Mutating an antibody against a bacterial aldolase

The target, 2,4-dihydroxyhept-2-ene-1,7-dioic acid aldolase from Planktotalea frisia: MKAIASFPTHSANRYLAQLCDHFGRKIKAEHGDAKGSIEFSFGRCQLTASDSDLEILAQADDQTRLDQVIGILTSHLERFAFRENPFLDWQKIETNQPT

The starting antibody Fv: VH: DVQLQQSGAELVRPGASVKLSCKASGYDFTDFFFHWVKQTPVHGLEWIGAINTLRGTIAYSQKFKGKATKTADKSSSTAYMELRSLTSEDSAVYYCTIEPPGELYLAYWGQGTLVTVSS VL: DIVMTQSPKSMSMSVGERVTLSCKASENIIFMESWYQQKPEQSPKLLIYGDDTRHTGVPDRFTGSGSATDFTLTLSSVQAEDLADYYCGQSLTLPFTFGAGTKLELK

Predicted complex (target, then binder):
């Protein structure tokens, strides 16, 4: 299951690095070339920074775990970007999983 | 050198309201999150909520919605919390505490304000 | 809400002894577990954040360790001034939650 959000900002690569460095103290997290990844035990995310936008793709095996990934990323970005009033409009992406 | 100075102790009657204050000094940030924490012997430390002093964004614990109202005055670096419809269950020490930007923990605590609700 | 469970409820120690306090979280806490010290008649003071990082000015006899759901605070050699209540807490998700505390007393 997947969800995607974007956050308009001119500091996208800084936030991407902050997120990856913060979690990378204890879990697998990498960043470089304006891209990053974080591998939680319950899911993962991929981050892409541009000059004007931070895009985050969250993935997990079920809705409950996806909501955990979304919640953690949202809460941390809001604290890191305290000067910008961040708003992450998460959009669920249809998965290949049959219903 | 961050200092949080809270308002003085309150002795109030049931049904009244009280407004607590927390002033930050020695602090060079343009904004930050003020948090409020209640302490009682029975329930220990309970998080009430937070306010972003720059933007006025507010979060509450579900337990304290309707009980607590938070405001801030960024020009004086002061956060306020009003507790309404007081009962004996509201008797506690109330702390303000600051989450520094980008640090994600409750680093600095005020001295606490004792609120006693008695008839 | 994430429940933080501390043990023991209290302990009595002699100066110089090693002490270990336990904290368990009901869910994974990813780097957002903290320890606080509260001396009598004082406010809480942050000791450890990020599971294992000492806050500025905290003596190196205080060590935070653990991960995920199981966390410990270790005092390598207890001093008289370490008499206090000790709380763990999490700041991963709202509402922030705290353990019930462990009281450290001298024999």
């Amino acid at each position: 299951m997947k969800a995607i959000a974007s956050f308009p900002t001119h500091s996208a690569n800084r936030y991407l690095a902050q997120l990856c460095d913060h979690f990378g103290r204890k879990i697998k997290a990498e960043h470089g070339d304006a891209k990053g990844s974080i591998e939680f035990s319950f899911g993962r995310c991929q981050l892409t920074a541009s000059d004007s936008d931070l895009e985050i793709l969250a993935q997990a095996d079920d809705q409950t775990r996806l909501d955990q990934v979304i919640g953690i990323l949202t809460s941390h970005l809001e604290r890191f970007a305290f000067r910008e009033n961040p708003f992450l409009d998460w959009q669920k992406i249809e998965t290949n999983q049959p219903t | 050198d961050v200092q949080l100075q809270q308002s003085g102790a309150e002795l109030v009657r049931p049904g009244a309201s009280v407004k607590l204050s927390c002033k930050a000094s020695g602090y060079d940030f343009t904004d930050f999150f003020f948090h409020w924490v209640k302490q009682t012997p029975v329930h220990g430390l309970e998080w009430i909520g937070a306010i972003n002093t720059l933007r006025g964004t507010i979060a509450y614990s579900q337990k304290f919605k309707g009980k607590a109202t938070k405001t801030a005055d960024k020009s004086s670096s002061t956060a306020y919390m009003e507790l309404r419809s007081l009962t004996s269950e509201d008797s506690a020490v109330y702390y303000c505490t600051i989450e520094p930007p980008g640090e994600l923990y409750l680093a600095y605590w005020g001295q606490g304000t004792l609120v006693t609700v008695s008839s | 809400d994430i429940v933080m469970t501390q043990s023991p409820k209290s302990m009595s120690m002699s100066v110089g002894e090693r002490v270990t306090l336990s904290c368990k979280a009901s869910e994974n806490i990813i780097f957002m577990e903290s320890w606080y010290q509260q001396k009598p008649e004082q406010s809480p003071k942050l000791l450890i954040y990020g599971d294992d990082t000492r806050h500025t000015g905290v003596p190196d006899r205080f060590t935070g360790s653990g991960s995920a759901t199981d966390f410990t605070l270790t005092l390598s050699s207890v001093q008289a001034e370490d008499l206090a209540d000790y709380y763990c807490g999490q700041s991963l998700t709202l509402p922030f939650t705290f353990g019930a505390g462990t009281k450290l007393e001298l024999k």

The target site includes helical residues around H22–K26 and Q68–F80, the stretch F40–F42, and the loop F82–N85. Antibody residues are marked HC (heavy chain) or LC (light chain) and numbered sequentially along each chain; unmarked residues are the target's. All structures and outcomes here are computational predictions, and none has been measured.

1. What does LC L92->I do in CDR-L3, given a starting design with no reliable pose? The mutant ranks about level with the start, which remains the current lead. The isoleucine sits against I72, and its backbone hydrogen-bonds to S75.

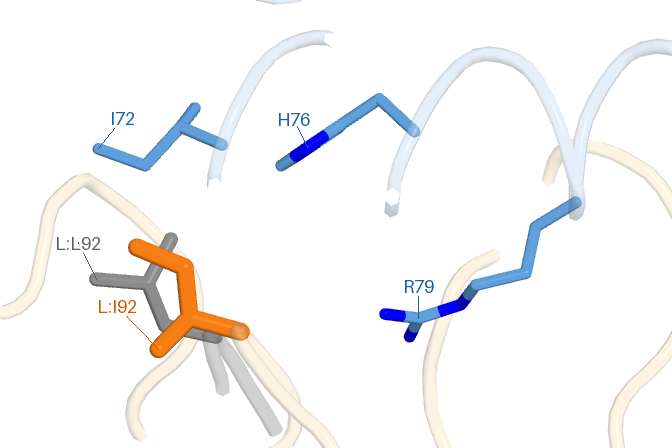
LC L92->I beside I72, H76 and R79, with the old side chain gray, the new one orange and target residues blue. Only one of the repeated predictions is pictured each time, with dashes for its possible hydrogen bonds; the text goes by what most predictions agree on, which may be fewer bonds.

2. What about HC L104->F in CDR-H3 with LC L94->K, again with no dependable earlier contacts? The pair is predicted to strengthen binding and becomes the current lead. HC F104 nestles among H22, H76, R79 and F80, while LC K94 finds no steady partner. A ring plausibly suits this largely aromatic patch, though neither mutation is tested alone.

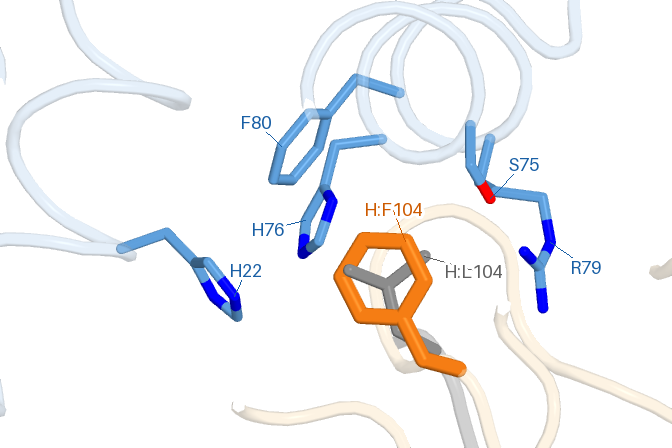
HC L104->F with H22, S75, H76, R79 and F80.

3. LC D52 forms a salt bridge with K26, and LC L92 touches I72 and bonds to S75 through its backbone. How do LC D52->K and LC L92->F fare? The modelled interaction gets weaker, and both are dropped. The I72 contact survives, but the bridge and hydrogen bond go. Lysine is probably a poor neighbor for the positive K26.

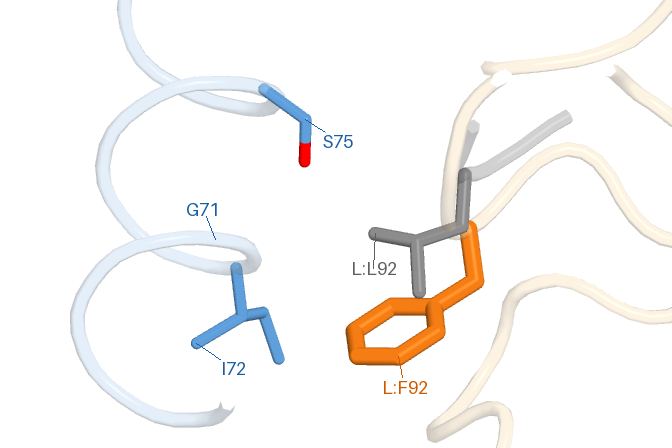
LC L92->F with G71, I72 and S75.

4. What if HC F104->T and LC L92->G shrink the residues on the aromatic patch and I72? The ranking hardly moves, so the current lead stays. HC T104 touches only R79, and LC G92 keeps just the S75 bond. New contacts, from HC R55 to N85 and LC N28 to Q68, may offset the lost packing.

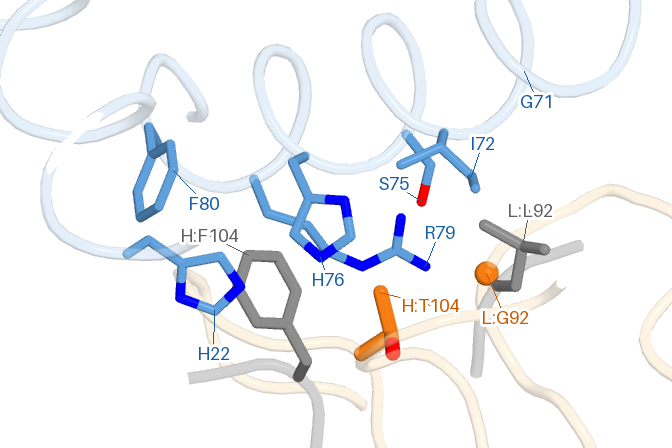
HC F104->T and LC L92->G with H22, I72, S75, H76, R79 and F80.

5. LC S91 hydrogen-bonds to R79 through its backbone, so what follows from LC S91->R? This mutation is computed to be unfavorable and is left behind. The bond persists, but the new positive charge lies close to R79 and likely repels it.

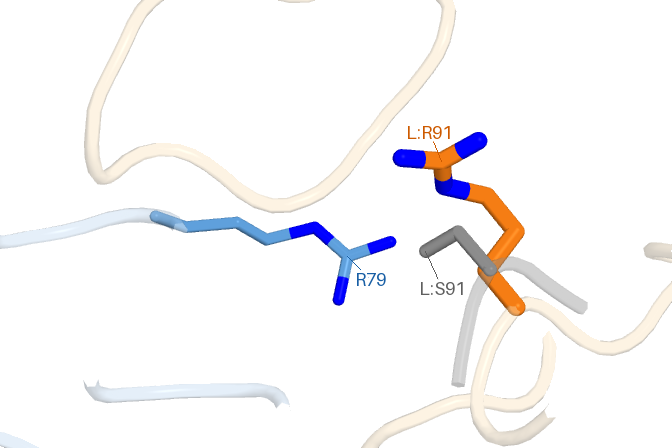
LC S91->R beside R79.

6. How does LC L92->I behave in the current lead, where the leucine contacts I72 and S75? It ranks far higher and is kept. Isoleucine retains those contacts and reaches H76, while LC E27, LC N28 and LC I30 gain contacts with Q68, S41 and I27, respectively. Branching nearer the backbone may help seat the light chain, a benefit that seems to depend on the mutations from mutant 2.

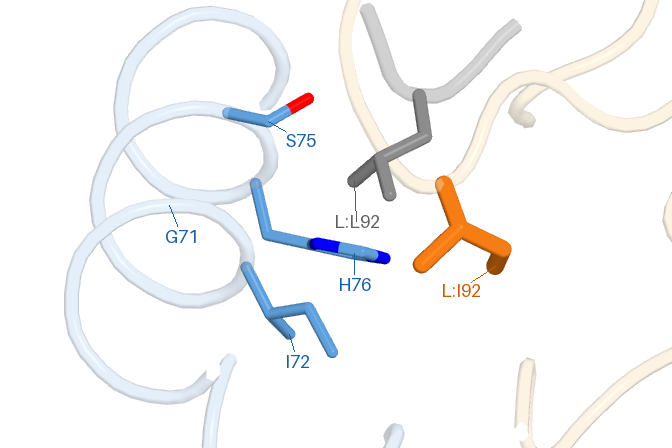
LC L92->I with G71, I72, S75 and H76.

7. HC F33 rests on R79 and F82, HC T53 grazes F82, and LC I30 lies against F23, K26, I27 and F40. What comes of HC F33->K, HC T53->S and LC I30->V? They are predicted to weaken binding greatly and are discarded. The pose shifts: HC K33 pairs with E78, HC S53 loses touch, and LC V30 only brushes the target. Lost hydrophobic packing on both chains is a likely cause.

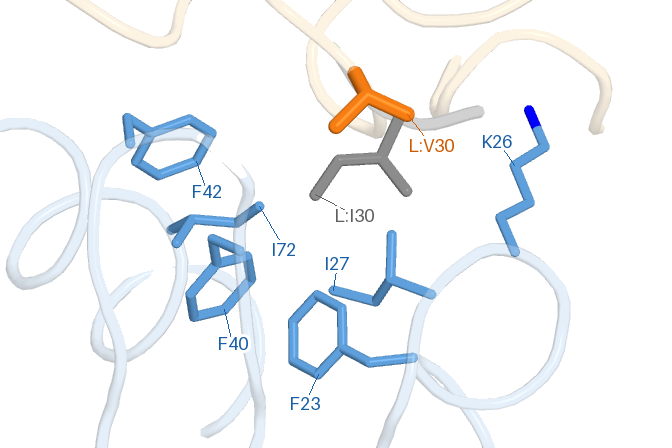
LC I30->V with F23, K26, I27, F40, F42 and I72.

8. With LC S91 now bonding to R79 through both backbone and side chain, what does LC S91->T do? It is predicted to stabilize the complex and joins the current lead. Threonine keeps a hydroxyl and makes the same bonds, so the contacts do not explain the gain.

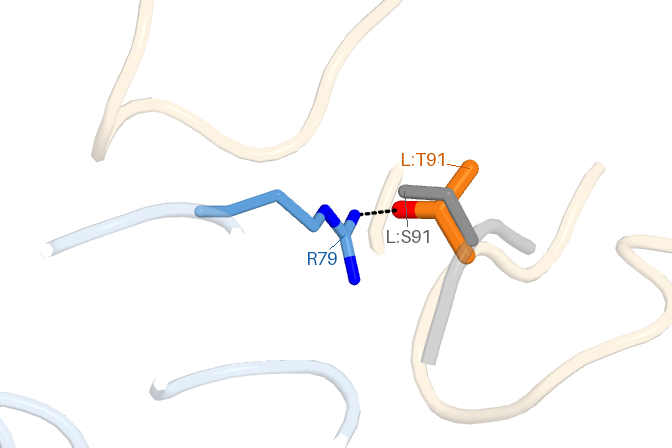
LC S91->T beside R79.

9. HC E99 forms a salt bridge with R79, HC P101 meets F82, and LC I30 sits among F23, I27, F40 and F42. How do HC E99->W, HC P101->V and LC I30->Y compare? The mutant ranks far lower and is rejected. It cannot be placed reliably on the target; the lost charge pair or crowding by large rings could be responsible.

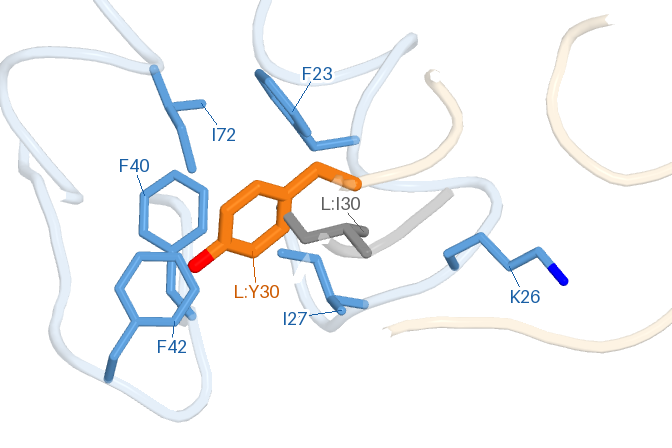
LC I30->Y laid onto the earlier design's pose, with F23, I27, F40 and F42.

10. HC F33 and HC N52 both engage F82, while HC F104 covers the aromatic patch. What happens with HC F33->M, HC N52->Q and HC F104->N? The modelled interaction gets much weaker, and none is retained. In a shifted pose, HC M33 and HC Q52 have no lasting contacts, and HC N104 meets S75. Removing both rings probably costs packing around R79 and F82.

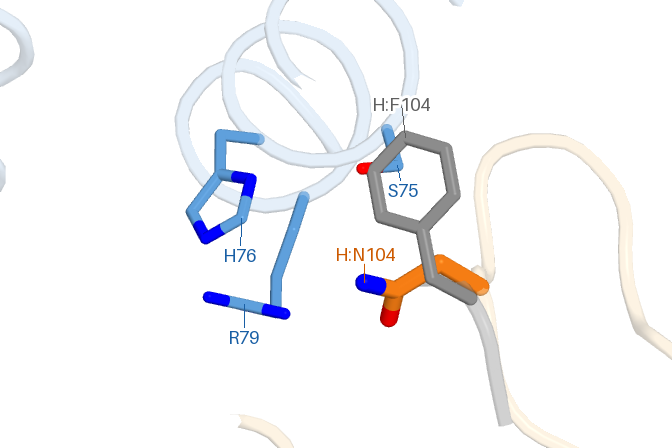
HC F104->N with S75, H76 and R79, the old binder laid onto the new pose.

11. LC N28 hydrogen-bonds to S41 and leans on F42, so what is the effect of LC N28->S? It is predicted to destabilize the complex and is set aside. Serine holds neither contact, presumably because it is too short, and LC T91 loses its side-chain bond to R79.

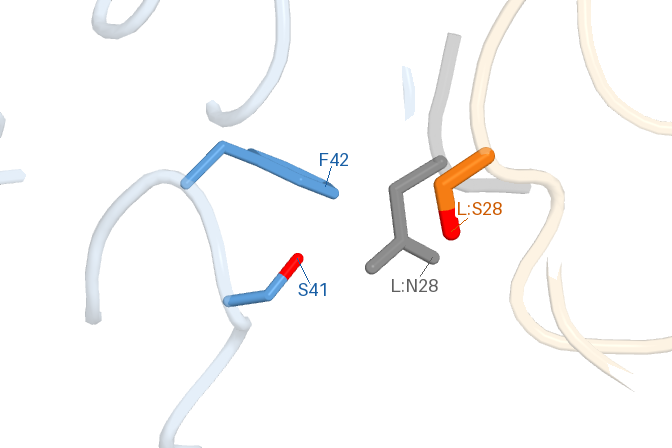
LC N28->S with S41 and F42.

12. What about HC F33->Y, against R79 and F82, together with LC I92->L, against I72 and H76? The pair is computed to be strongly unfavorable, so the current lead stands. Tyrosine keeps its packing and bonds to the E78 backbone, but leucine loses H76, and LC N28 releases S41. Undoing mutant 6 likely matters, though tyrosine may contribute.

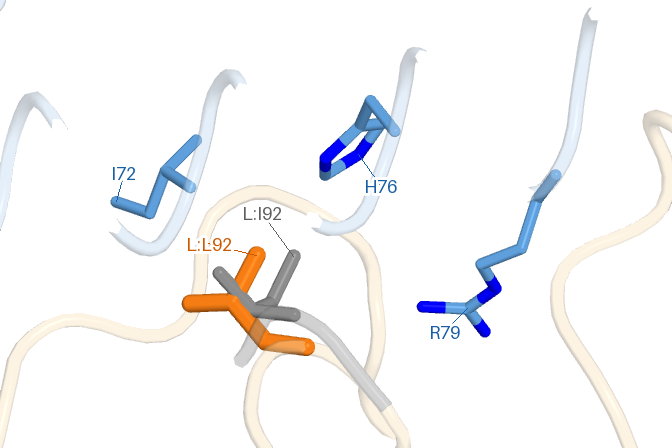
LC I92->L with I72, H76 and R79.

13. HC L54 contacts F82 and R83, LC M32 has no steady partner, and LC T93 skims G71, I72 and S75. Where do HC L54->Y, LC M32->E and LC T93->V leave the design? It ranks higher and becomes the current lead. Tyrosine keeps the same partners, glutamate hydrogen-bonds to H22 and H76, and valine settles on I72. LC D52 also regains its K26 bridge. The histidine bonds may help, but the credit cannot be divided.

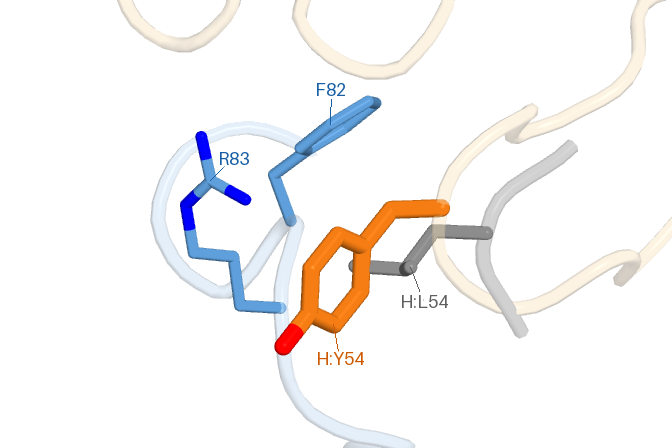
HC L54->Y with F82 and R83.

14. What does HC E99->D do at the salt bridge with R79? The mutation is predicted to weaken binding and is not kept. The bridge remains, but LC F96 loses contact with R79, suggesting that the shorter acid holds the arginine in a less suitable position.

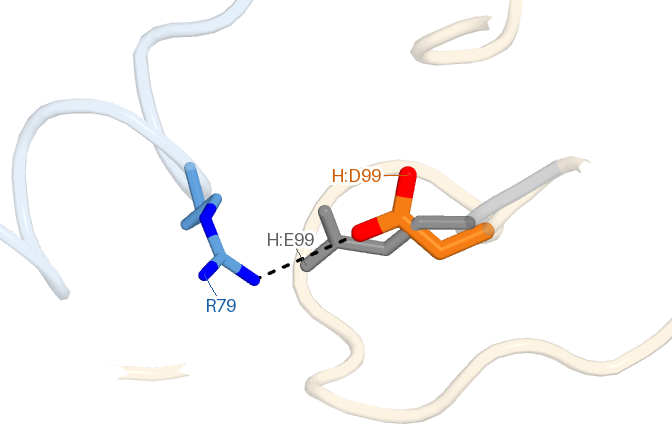
HC E99->D beside R79.

15. HC F33 touches R79 and F82, LC I30 meets F23, F40 and F42, and LC K94 now forms a salt bridge with E78. How do HC F33->Y, LC I30->M and LC K94->E fare? They are predicted to destabilize the complex sharply and are dropped. Tyrosine and methionine keep their packing, but LC E94 loses E78, and LC I92 loses its I72 contact and S75 bond. Repulsion between the acids is a plausible contributor.

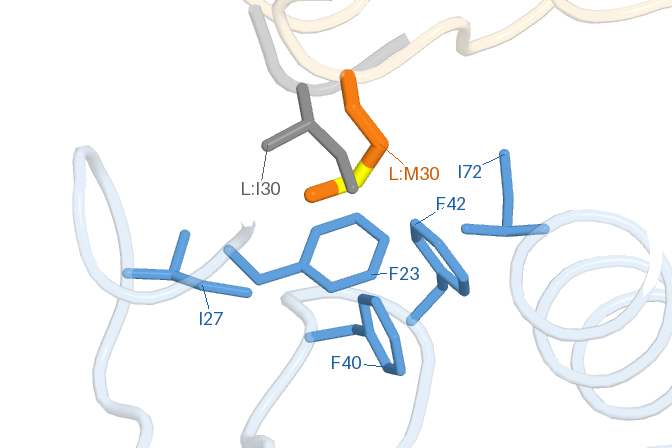
LC I30->M with F23, I27, F40, F42 and I72.

16. HC R55 lies along R83 and E84, and HC P101 against F82. What results from HC R55->T and HC P101->A? Predicted binding is essentially unchanged, and the current lead stays. Threonine still reaches R83 and alanine F82, although HC N52 and HC Y54 lose packing on F82. Both positions appear to tolerate these smaller residues.

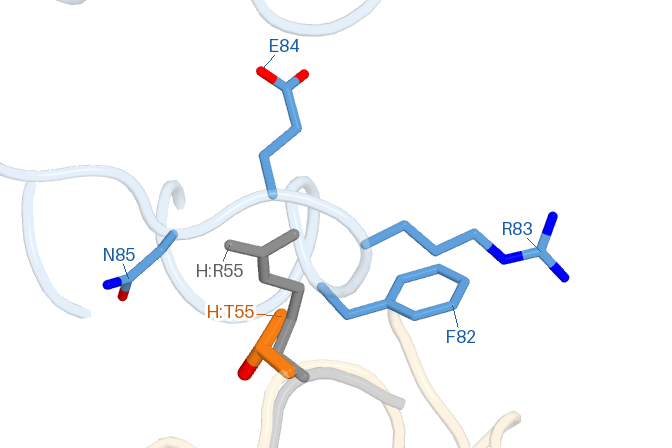
HC R55->T with F82, R83, E84 and N85.

The best design is mutant 13, which ranks far higher than the start and has a confidently predicted interface. It carries HC L54->Y, HC L104->F, LC M32->E, LC S91->T, LC L92->I, LC T93->V and LC L94->K.

Its sequence: VH: DVQLQQSGAELVRPGASVKLSCKASGYDFTDFFFHWVKQTPVHGLEWIGAINTYRGTIAYSQKFKGKATKTADKSSSTAYMELRSLTSEDSAVYYCTIEPPGEFYLAYWGQGTLVTVSS VL: DIVMTQSPKSMSMSVGERVTLSCKASENIIFEESWYQQKPEQSPKLLIYGDDTRHTGVPDRFTGSGSATDFTLTLSSVQAEDLADYYCGQTIVKPFTFGAGTKLELK

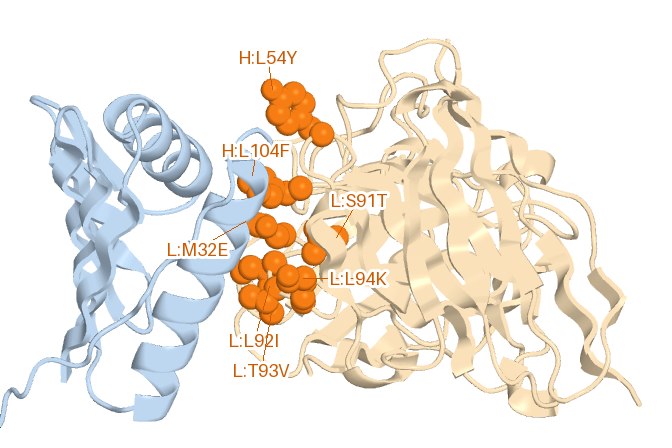
The final complex, with the target pale blue, the antibody pale orange and side chains that differ from the start as orange spheres.

For this target, the predictions favor a binder that surrounds R79 and grips the hydrophobic surfaces nearby. Single mutations give the clearest guidance: glutamate over aspartate at HC 99 and threonine at LC 91, both facing R79; asparagine over serine at LC 28, reaching S41 and F42; and, in a suitable background, isoleucine at LC 92 against I72.

Combined mutations suggest, less firmly, keeping phenylalanines at HC 33 and HC 104, isoleucine at LC 30, a hydrogen-bond partner for the histidines at LC 32, an acid at LC 52 for K26, and lysine at LC 94 for E78. The predictions disfavor positive charge beside R79, and they caution against reversing the charges facing K26 or E78 and against stripping packing from around F82.